The target is single-stranded DNA-binding protein from Chitinophagia.

Target sequence: MKAIKNRVQLMGHLGADPDIKIFDATKKLANFKLAVNDRYKNAKGEWLDETQWFNVVAWSKLAVYAEKYLGKGTEVAIEGRLINKSYTDKNAVKRISTDVIVSEILILSKKKEVV

Starting binder: GSEEELKRMADEVKEIAKKIWEKIGKELGVDVSKYSLNWHLEREGDVAYLYLYLDHEGEIIPLAPFEFTLDEDDEEKALAKLKEFEKALKKALQ

Structure prediction before any mutation:
Amino acid sequence: MKAIKNRVQLMGHLGADPDIKIFDATKKLANFKLAVNDRYKNAKGEWLDETQWFNVVAWSKLAVYAEKYLGKGTEVAIEGRLINKSYTDKNAVKRISTDVIVSEILILSKKKEVV
Amino acid sequence: GSEEELKRMADEVKEIAKKIWEKIGKELGVDVSKYSLNWHLEREGDVAYLYLYLDHEGEIIPLAPFEFTLDEDDEEKALAKLKEFEKALKKALQ
């Protein structure tokens, strides 16, 4: 089962249209934020909402797909892997950010039209 | 060709690119520690693509794609393309 070493599945909505970066005509990436909502009941019986934001990167053919079909509010299910990146901030502190590198995208609903 | 050979060539290009990145940053007086040099390797059939880019707090600056096939010329082609990478770095940092 070699596919389980680094695998994540998420379902949520795009927060904005994908950001496209072009290396050449067919070699691009799409970057978008995915909002994953969870609703739960606390000990007092009150309903609470939590939203987790994930940075998602699609490469090449999936970037073209994302550019063409995904937009703000689109609901998707994705499968991919986690990649950690390091950088140094203004205060010379080493930080880590995490991206989801997507391998599959399934549109669950298109962006909601204004009622 | 094998996937191991393509990965080995990509790793060699990545190590040379890191040295070029540090050299150019020093030459231009840029604090390279504020950026991350990153890569992504992708395969389509017998061809592999290595994408190199800078990352600064989520902002991606694309630099170069490298294309590899398994034949005798691929290492020389990759090394020649590192000169184009160096030019792209100077432009991106100025």

All structures here are predicted, and every binding outcome is computed from them rather than measured.

The first trial puts leucine in place of the binder's Tyr53 and lysine in place of Pro62. Under these mutations, predicted binding is far worse. Tyr53 originally rests on the target's Phe23 and Trp59, and Pro62 on its Lys21, Ile22 and Phe23. The variant cannot be docked reliably, perhaps because it loses an aromatic ring and brings positive charge near a target lysine.

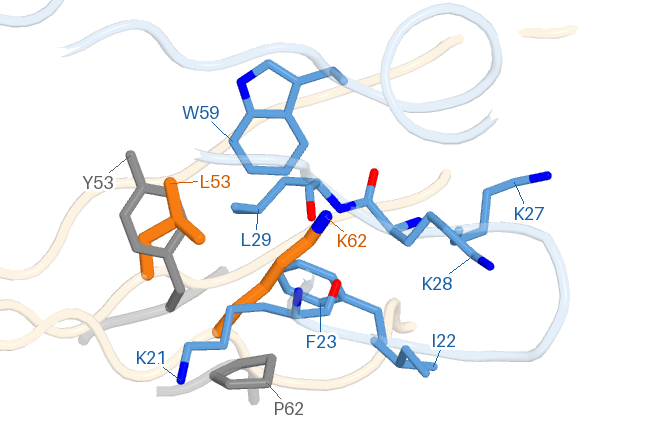
Leucine at 53 and lysine at 62 (orange) are overlaid on the old side chains (gray) in the earlier pose, near target Lys21, Phe23 and Trp59 (blue). Here and below, any dashes link polar atoms that lie close in one sampled model; the text goes by what most predictions agree on, which may be fewer bonds.

Glutamate in place of Lys34, with isoleucine in place of Asp55, is likely an improvement. Position 34 gives up only a marginal contact. Asp55 forms a salt bridge with the target's Lys85 but sits near its Asp99; isoleucine still packs against the lysine and plausibly relieves that repulsion. Both mutations enter the running best.

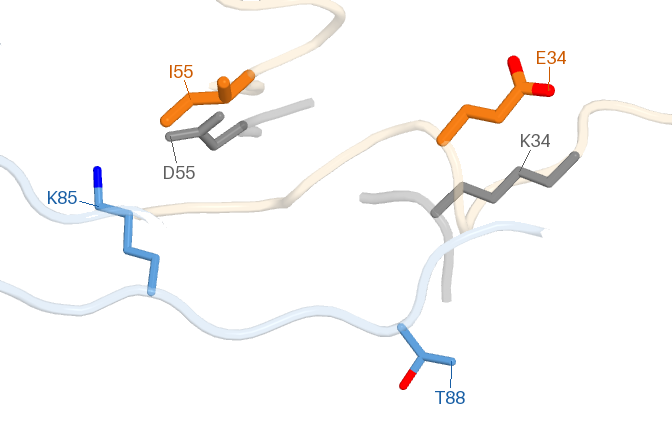
Isoleucine at 55 and glutamate at 34 are shown with target Lys85 and Thr88.

With proline in place of Ser36 and alanine in place of Pro65, the modelled complex shows improved binding. Ser36 has no stable contact in the running best, whereas proline lays its ring against the target's Tyr87. Alanine keeps to the target's Phe23 and trades Asp24 for Lys27, and it may also suit a strand better than proline. Both are carried forward.

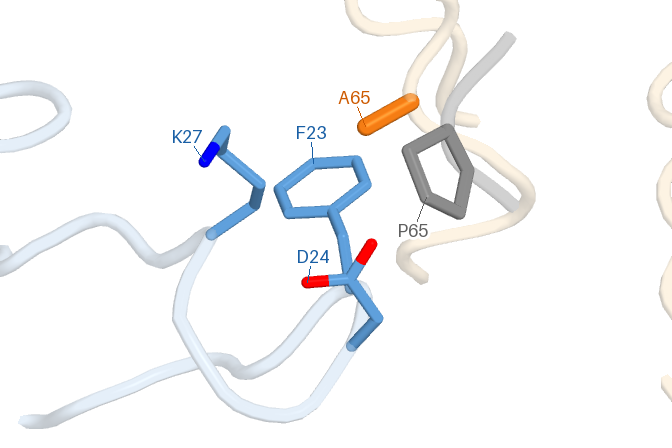
Alanine at 65 is shown with target Phe23, Asp24 and Lys27.

Arginine in place of Glu12, with threonine in place of Val32, makes for a worse binder in the prediction. Neither position holds the target before or after, yet the binder's Ser33 and Pro36 lose their contacts. An indirect effect on that loop is possible.

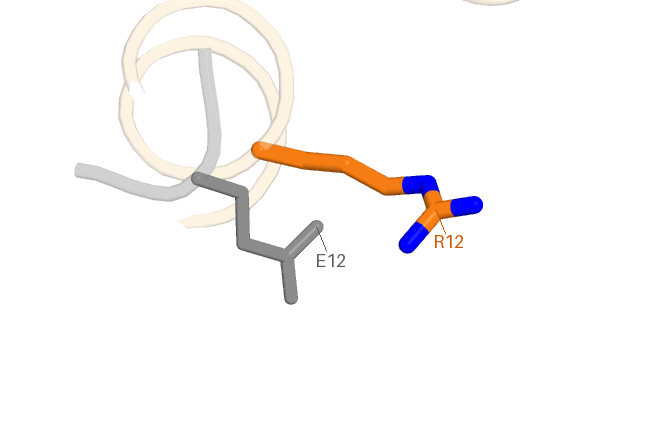
Arginine at 12 is shown with no target residue nearby.

Glutamine in place of Asn38 and aspartate in place of Ala64 leave the design a weaker predicted binder. The longer amide reaches the backbone of the target's Ser86, while position 64 still only grazes its Phe23. The new hydrogen bond apparently cannot offset the contacts lost by the binder's Ser33 and Pro36.

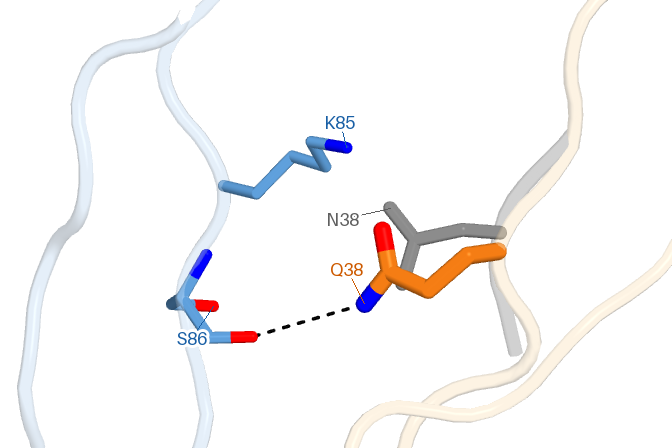
Glutamine at 38 is shown with target Lys85 and Ser86.

In silico, arginine in place of Ala65 and glutamine in place of Lys81 should sharply lower affinity. Arginine gains a salt bridge to the target's Asp24 but gives up packing on Phe23, and glutamine loses a faint contact with Asp24. A long cation may fit poorly beside the target's Lys27.

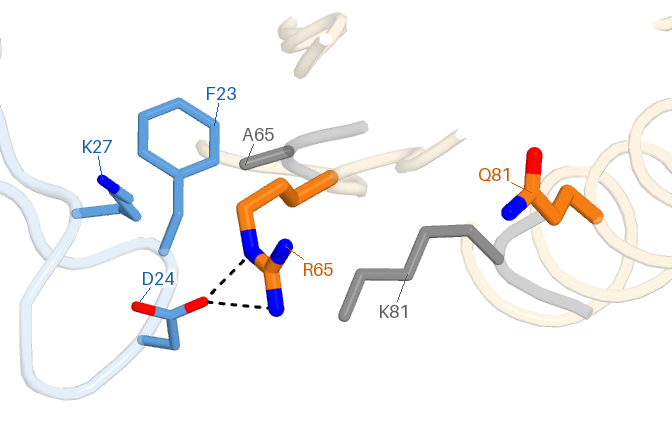
Arginine at 65 and glutamine at 81 are shown with target Phe23, Asp24 and Lys27.

With tyrosine in place of Glu34 and valine in place of Pro36, computed binding is much worse. Both pack against the target, tyrosine on Thr88 and valine on Lys85 and Tyr87, but the binder's Ile55 slips off Tyr87 and its Glu57 off Asp89. Proline's rigidity may matter more than the added packing.

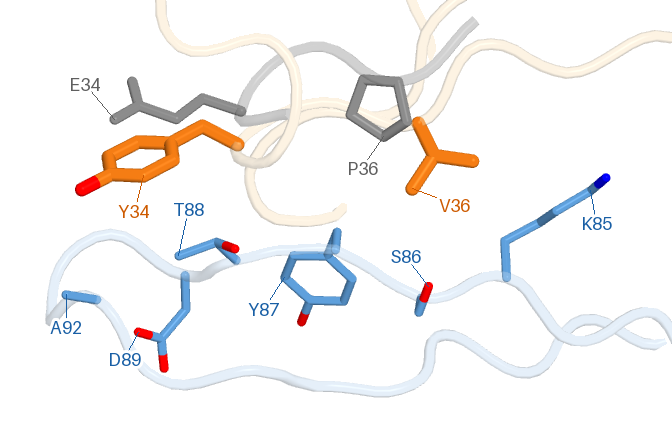
Valine at 36 and tyrosine at 34 are shown with target Lys85, Tyr87 and Thr88.

Lysine in place of Glu57, with phenylalanine in place of Leu63, is likely a setback. Glu57 lies against the target's Asp89 and Lys90 and hydrogen-bonds to the Lys90 backbone; lysine loses this and merely brushes Tyr87. Position 63 stays peripheral, making the charge reversal the likelier cause.

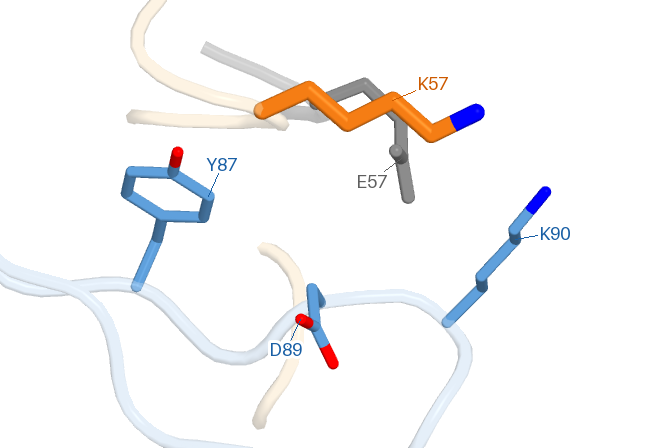
Lysine at 57 is shown with target Tyr87, Asp89 and Lys90.

With lysine in place of Glu42 and tyrosine in place of Ile60, the predicted complex shows badly impaired binding. Glu42's hydrogen bond to the target's Ser60 disappears, as does Ile60's hydrophobic contact with its Leu29. Neither replacement finds a firm partner, and either loss could be responsible.

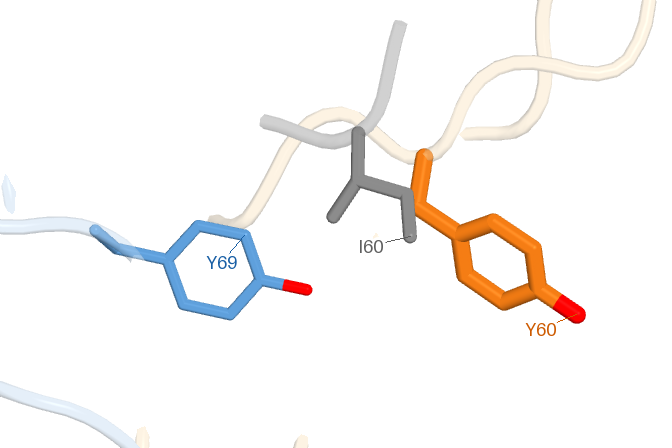
Tyrosine at 60 is shown near target Tyr69, with the old binder overlaid on the new pose.

Phenylalanine in place of Tyr51, with arginine in place of Pro62, is expected to make a far worse binder. No reliable pose emerges. Tyr51 normally nestles among the target's Phe23, Lys27 and Trp59 and hydrogen-bonds to Ser60, which phenylalanine cannot do. Position 62 again receives a cation, so the hydroxyl's importance is not isolated.

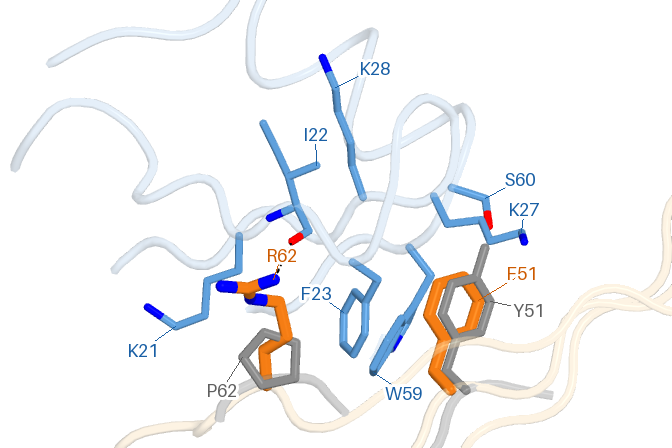
Phenylalanine at 51 and arginine at 62 are shown with target Ile22, Phe23, Trp59 and Ser60.

Isoleucine in place of Tyr51 and phenylalanine in place of Leu52 leave the design a much weaker predicted binder. Again the docking is uncertain. Leu52 hardly meets the target, so suspicion falls on losing Tyr51's ring and hydroxyl, although a bulkier residue at 52 could disturb the fold.

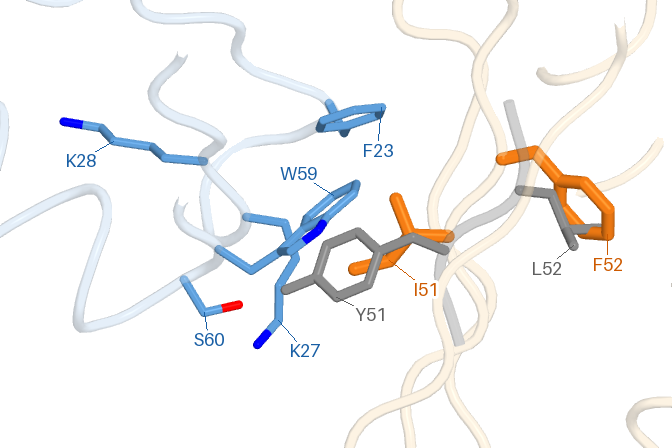
Isoleucine at 51 and phenylalanine at 52 are shown with target Phe23, Trp59 and Ser60.

In silico, serine in place of Glu34 and histidine in place of Glu57 should lower affinity. Position 34 remains marginal, while histidine only skims the target's Lys90 and lacks the glutamate's hydrogen bond. As with lysine at 57, this suggests an acid suits the site.

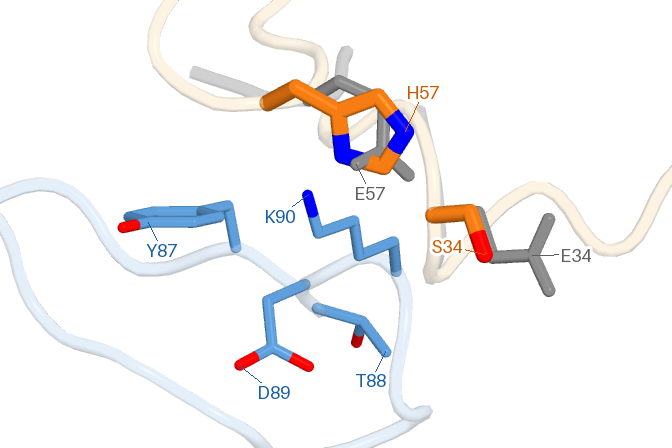
Histidine at 57 and serine at 34 are shown with target Thr88, Asp89 and Lys90.

With glutamate in place of both Ser33 and Trp39, predicted binding is worse. Position 33 loses its backbone hydrogen bond to the target's Thr88, and the binder's Pro36 and Glu57 lose contacts too. Trp39 has no stable target contact, but it may support the binder's fold in a way a charged residue cannot.

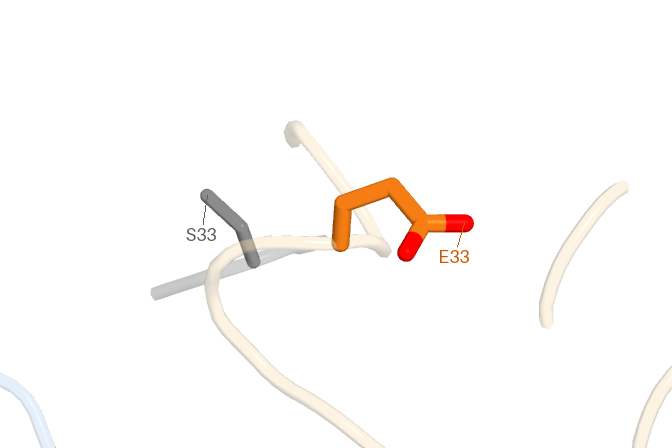
Glutamate at 33 is shown with the old binder overlaid on the new pose and no target residue nearby.

Alanine in place of Gly25, with glutamate in place of Ser33, is likely an improvement. This time Glu33 keeps the backbone pairing with the target's Thr88 and adds a hydrogen bond to that residue. Ala25 makes no contact but may steady its helix. The contrast suggests that losing Trp39 hurt the previous trial, that Ala25 helps here, or both. The pair joins the running best.

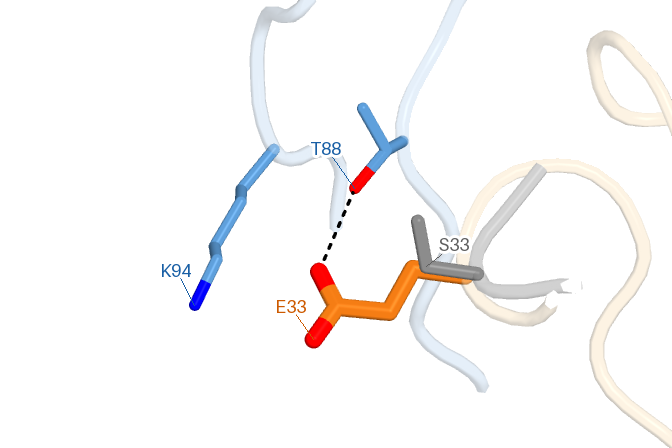
Glutamate at 33 is shown with target Thr88 and Lys94.

With glutamine in place of Glu34 and lysine in place of Glu84, the modelled complex shows severely impaired binding. The binder docks differently, and position 34 leaves the target's Thr88. Position 84, previously without a partner, forms salt bridges with the target's Glu79 and Glu104, which apparently cannot replace the original interface.

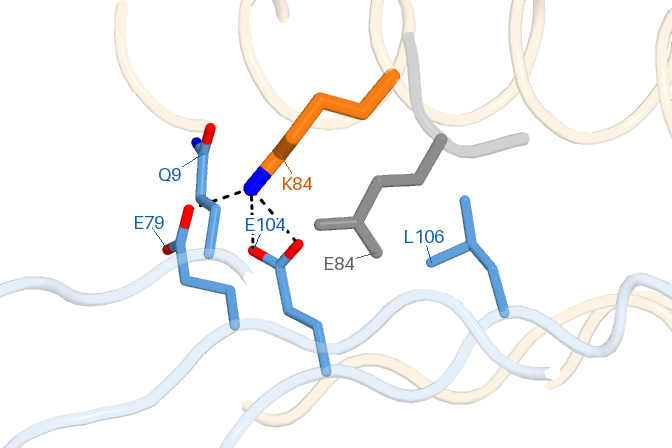
Lysine at 84 is shown with target Glu79 and Glu104, with the old binder overlaid on the new pose.

Leucine in place of Ile24, with lysine in place of Glu84, makes for a far worse binder in the prediction. The pose changes again, though neither position holds the target before or after. Local contacts do not explain this, but Lys84 is common to both trials and is the natural suspect.

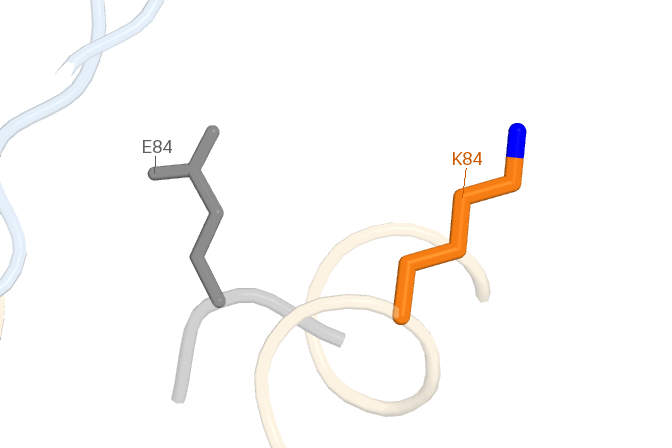
Lysine at 84 is shown with the old binder overlaid on the new pose and no target residue nearby.

Serine in place of both Gly1 and Asp31 leaves predicted binding about the same. Neither loop position engages the target, although the binder's Ala65 loses its contact with the target's Phe23. The running best stays as it is.

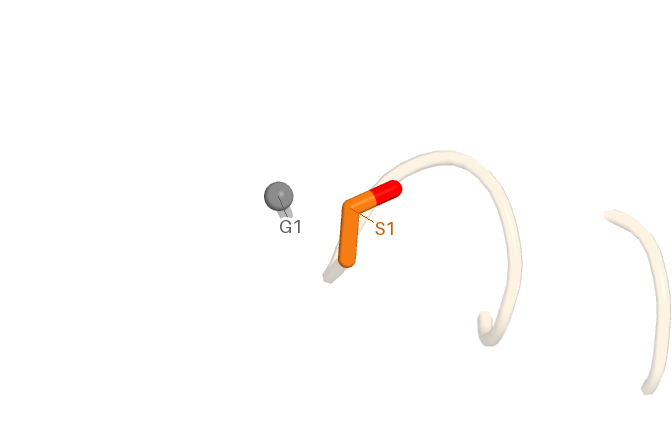
Serine at 1 is shown with no target residue nearby.

In silico, isoleucine in place of Glu34 and leucine in place of Tyr49 should lower affinity. The pose shifts: position 49 leaves the target's Lys27 for Lys61 and Leu62, and position 34 leaves Thr88. The binder's Glu33 loses its backbone pairing and Glu44 its salt bridge, suggesting that the new packing comes at the expense of the wider fit.

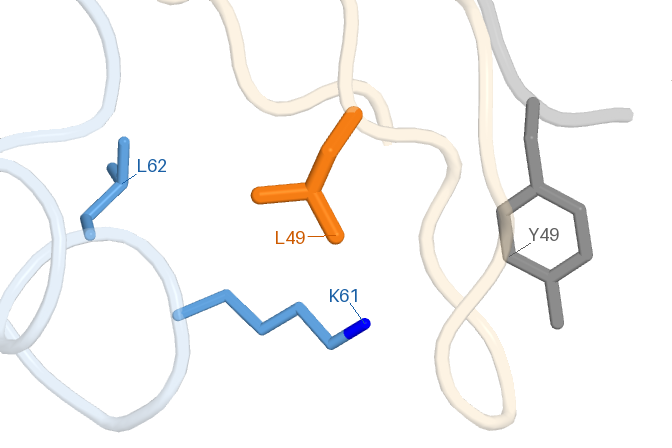
Leucine at 49 is shown with target Lys61 and Leu62, with the old binder overlaid on the new pose.

The best design overall carries Ala25, Glu33, Glu34, Pro36, Ile55 and Ala65. It has a confidently modelled interface and is predicted to bind far better than the start.

Final binder: GSEEELKRMADEVKEIAKKIWEKIAKELGVDVEEYPLNWHLEREGDVAYLYLYLIHEGEIIPLAAFEFTLDEDDEEKALAKLKEFEKALKKALQ

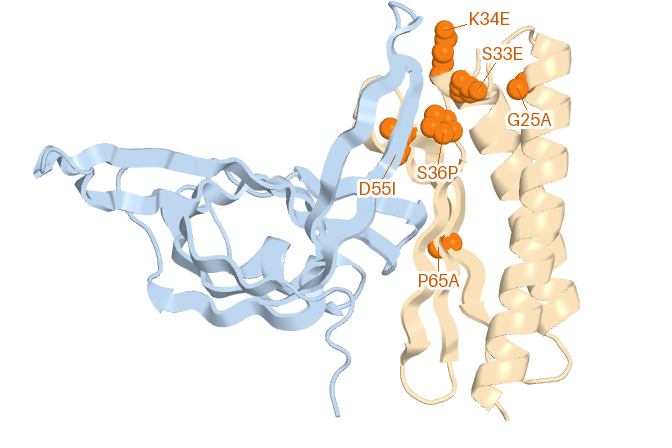
The final complex shows the target in pale blue, the binder in pale orange and the mutated side chains as orange spheres.

Since mutations came in pairs, individual roles remain inferences. The predictions favor an aromatic center, with the binder's Tyr51 and Tyr53 against the target's Phe23 and Trp59, His40 on Trp59, and Tyr49 on Lys27. Around it they favor compact nonpolar side chains: Pro62 and Ala65 at the target's Phe23, Ile60 at Leu29, and Ile55 and Pro36 at Tyr87.

At the edges of this lysine-rich surface, the predictions mostly favor acids, with the binder's Glu33 and Glu34 at the target's Thr88, Glu42 at Ser60, Glu44 at Lys61, Glu57 at Lys90 and Glu67 at Lys27. Position 55, near the target's Asp99, is an exception. They argue against positive charge at binder positions 42, 57, 62, 65 and 84, against replacing the interface tyrosines or Trp39, and against gaining a local contact at the cost of the backbone pairing with the target's Thr88.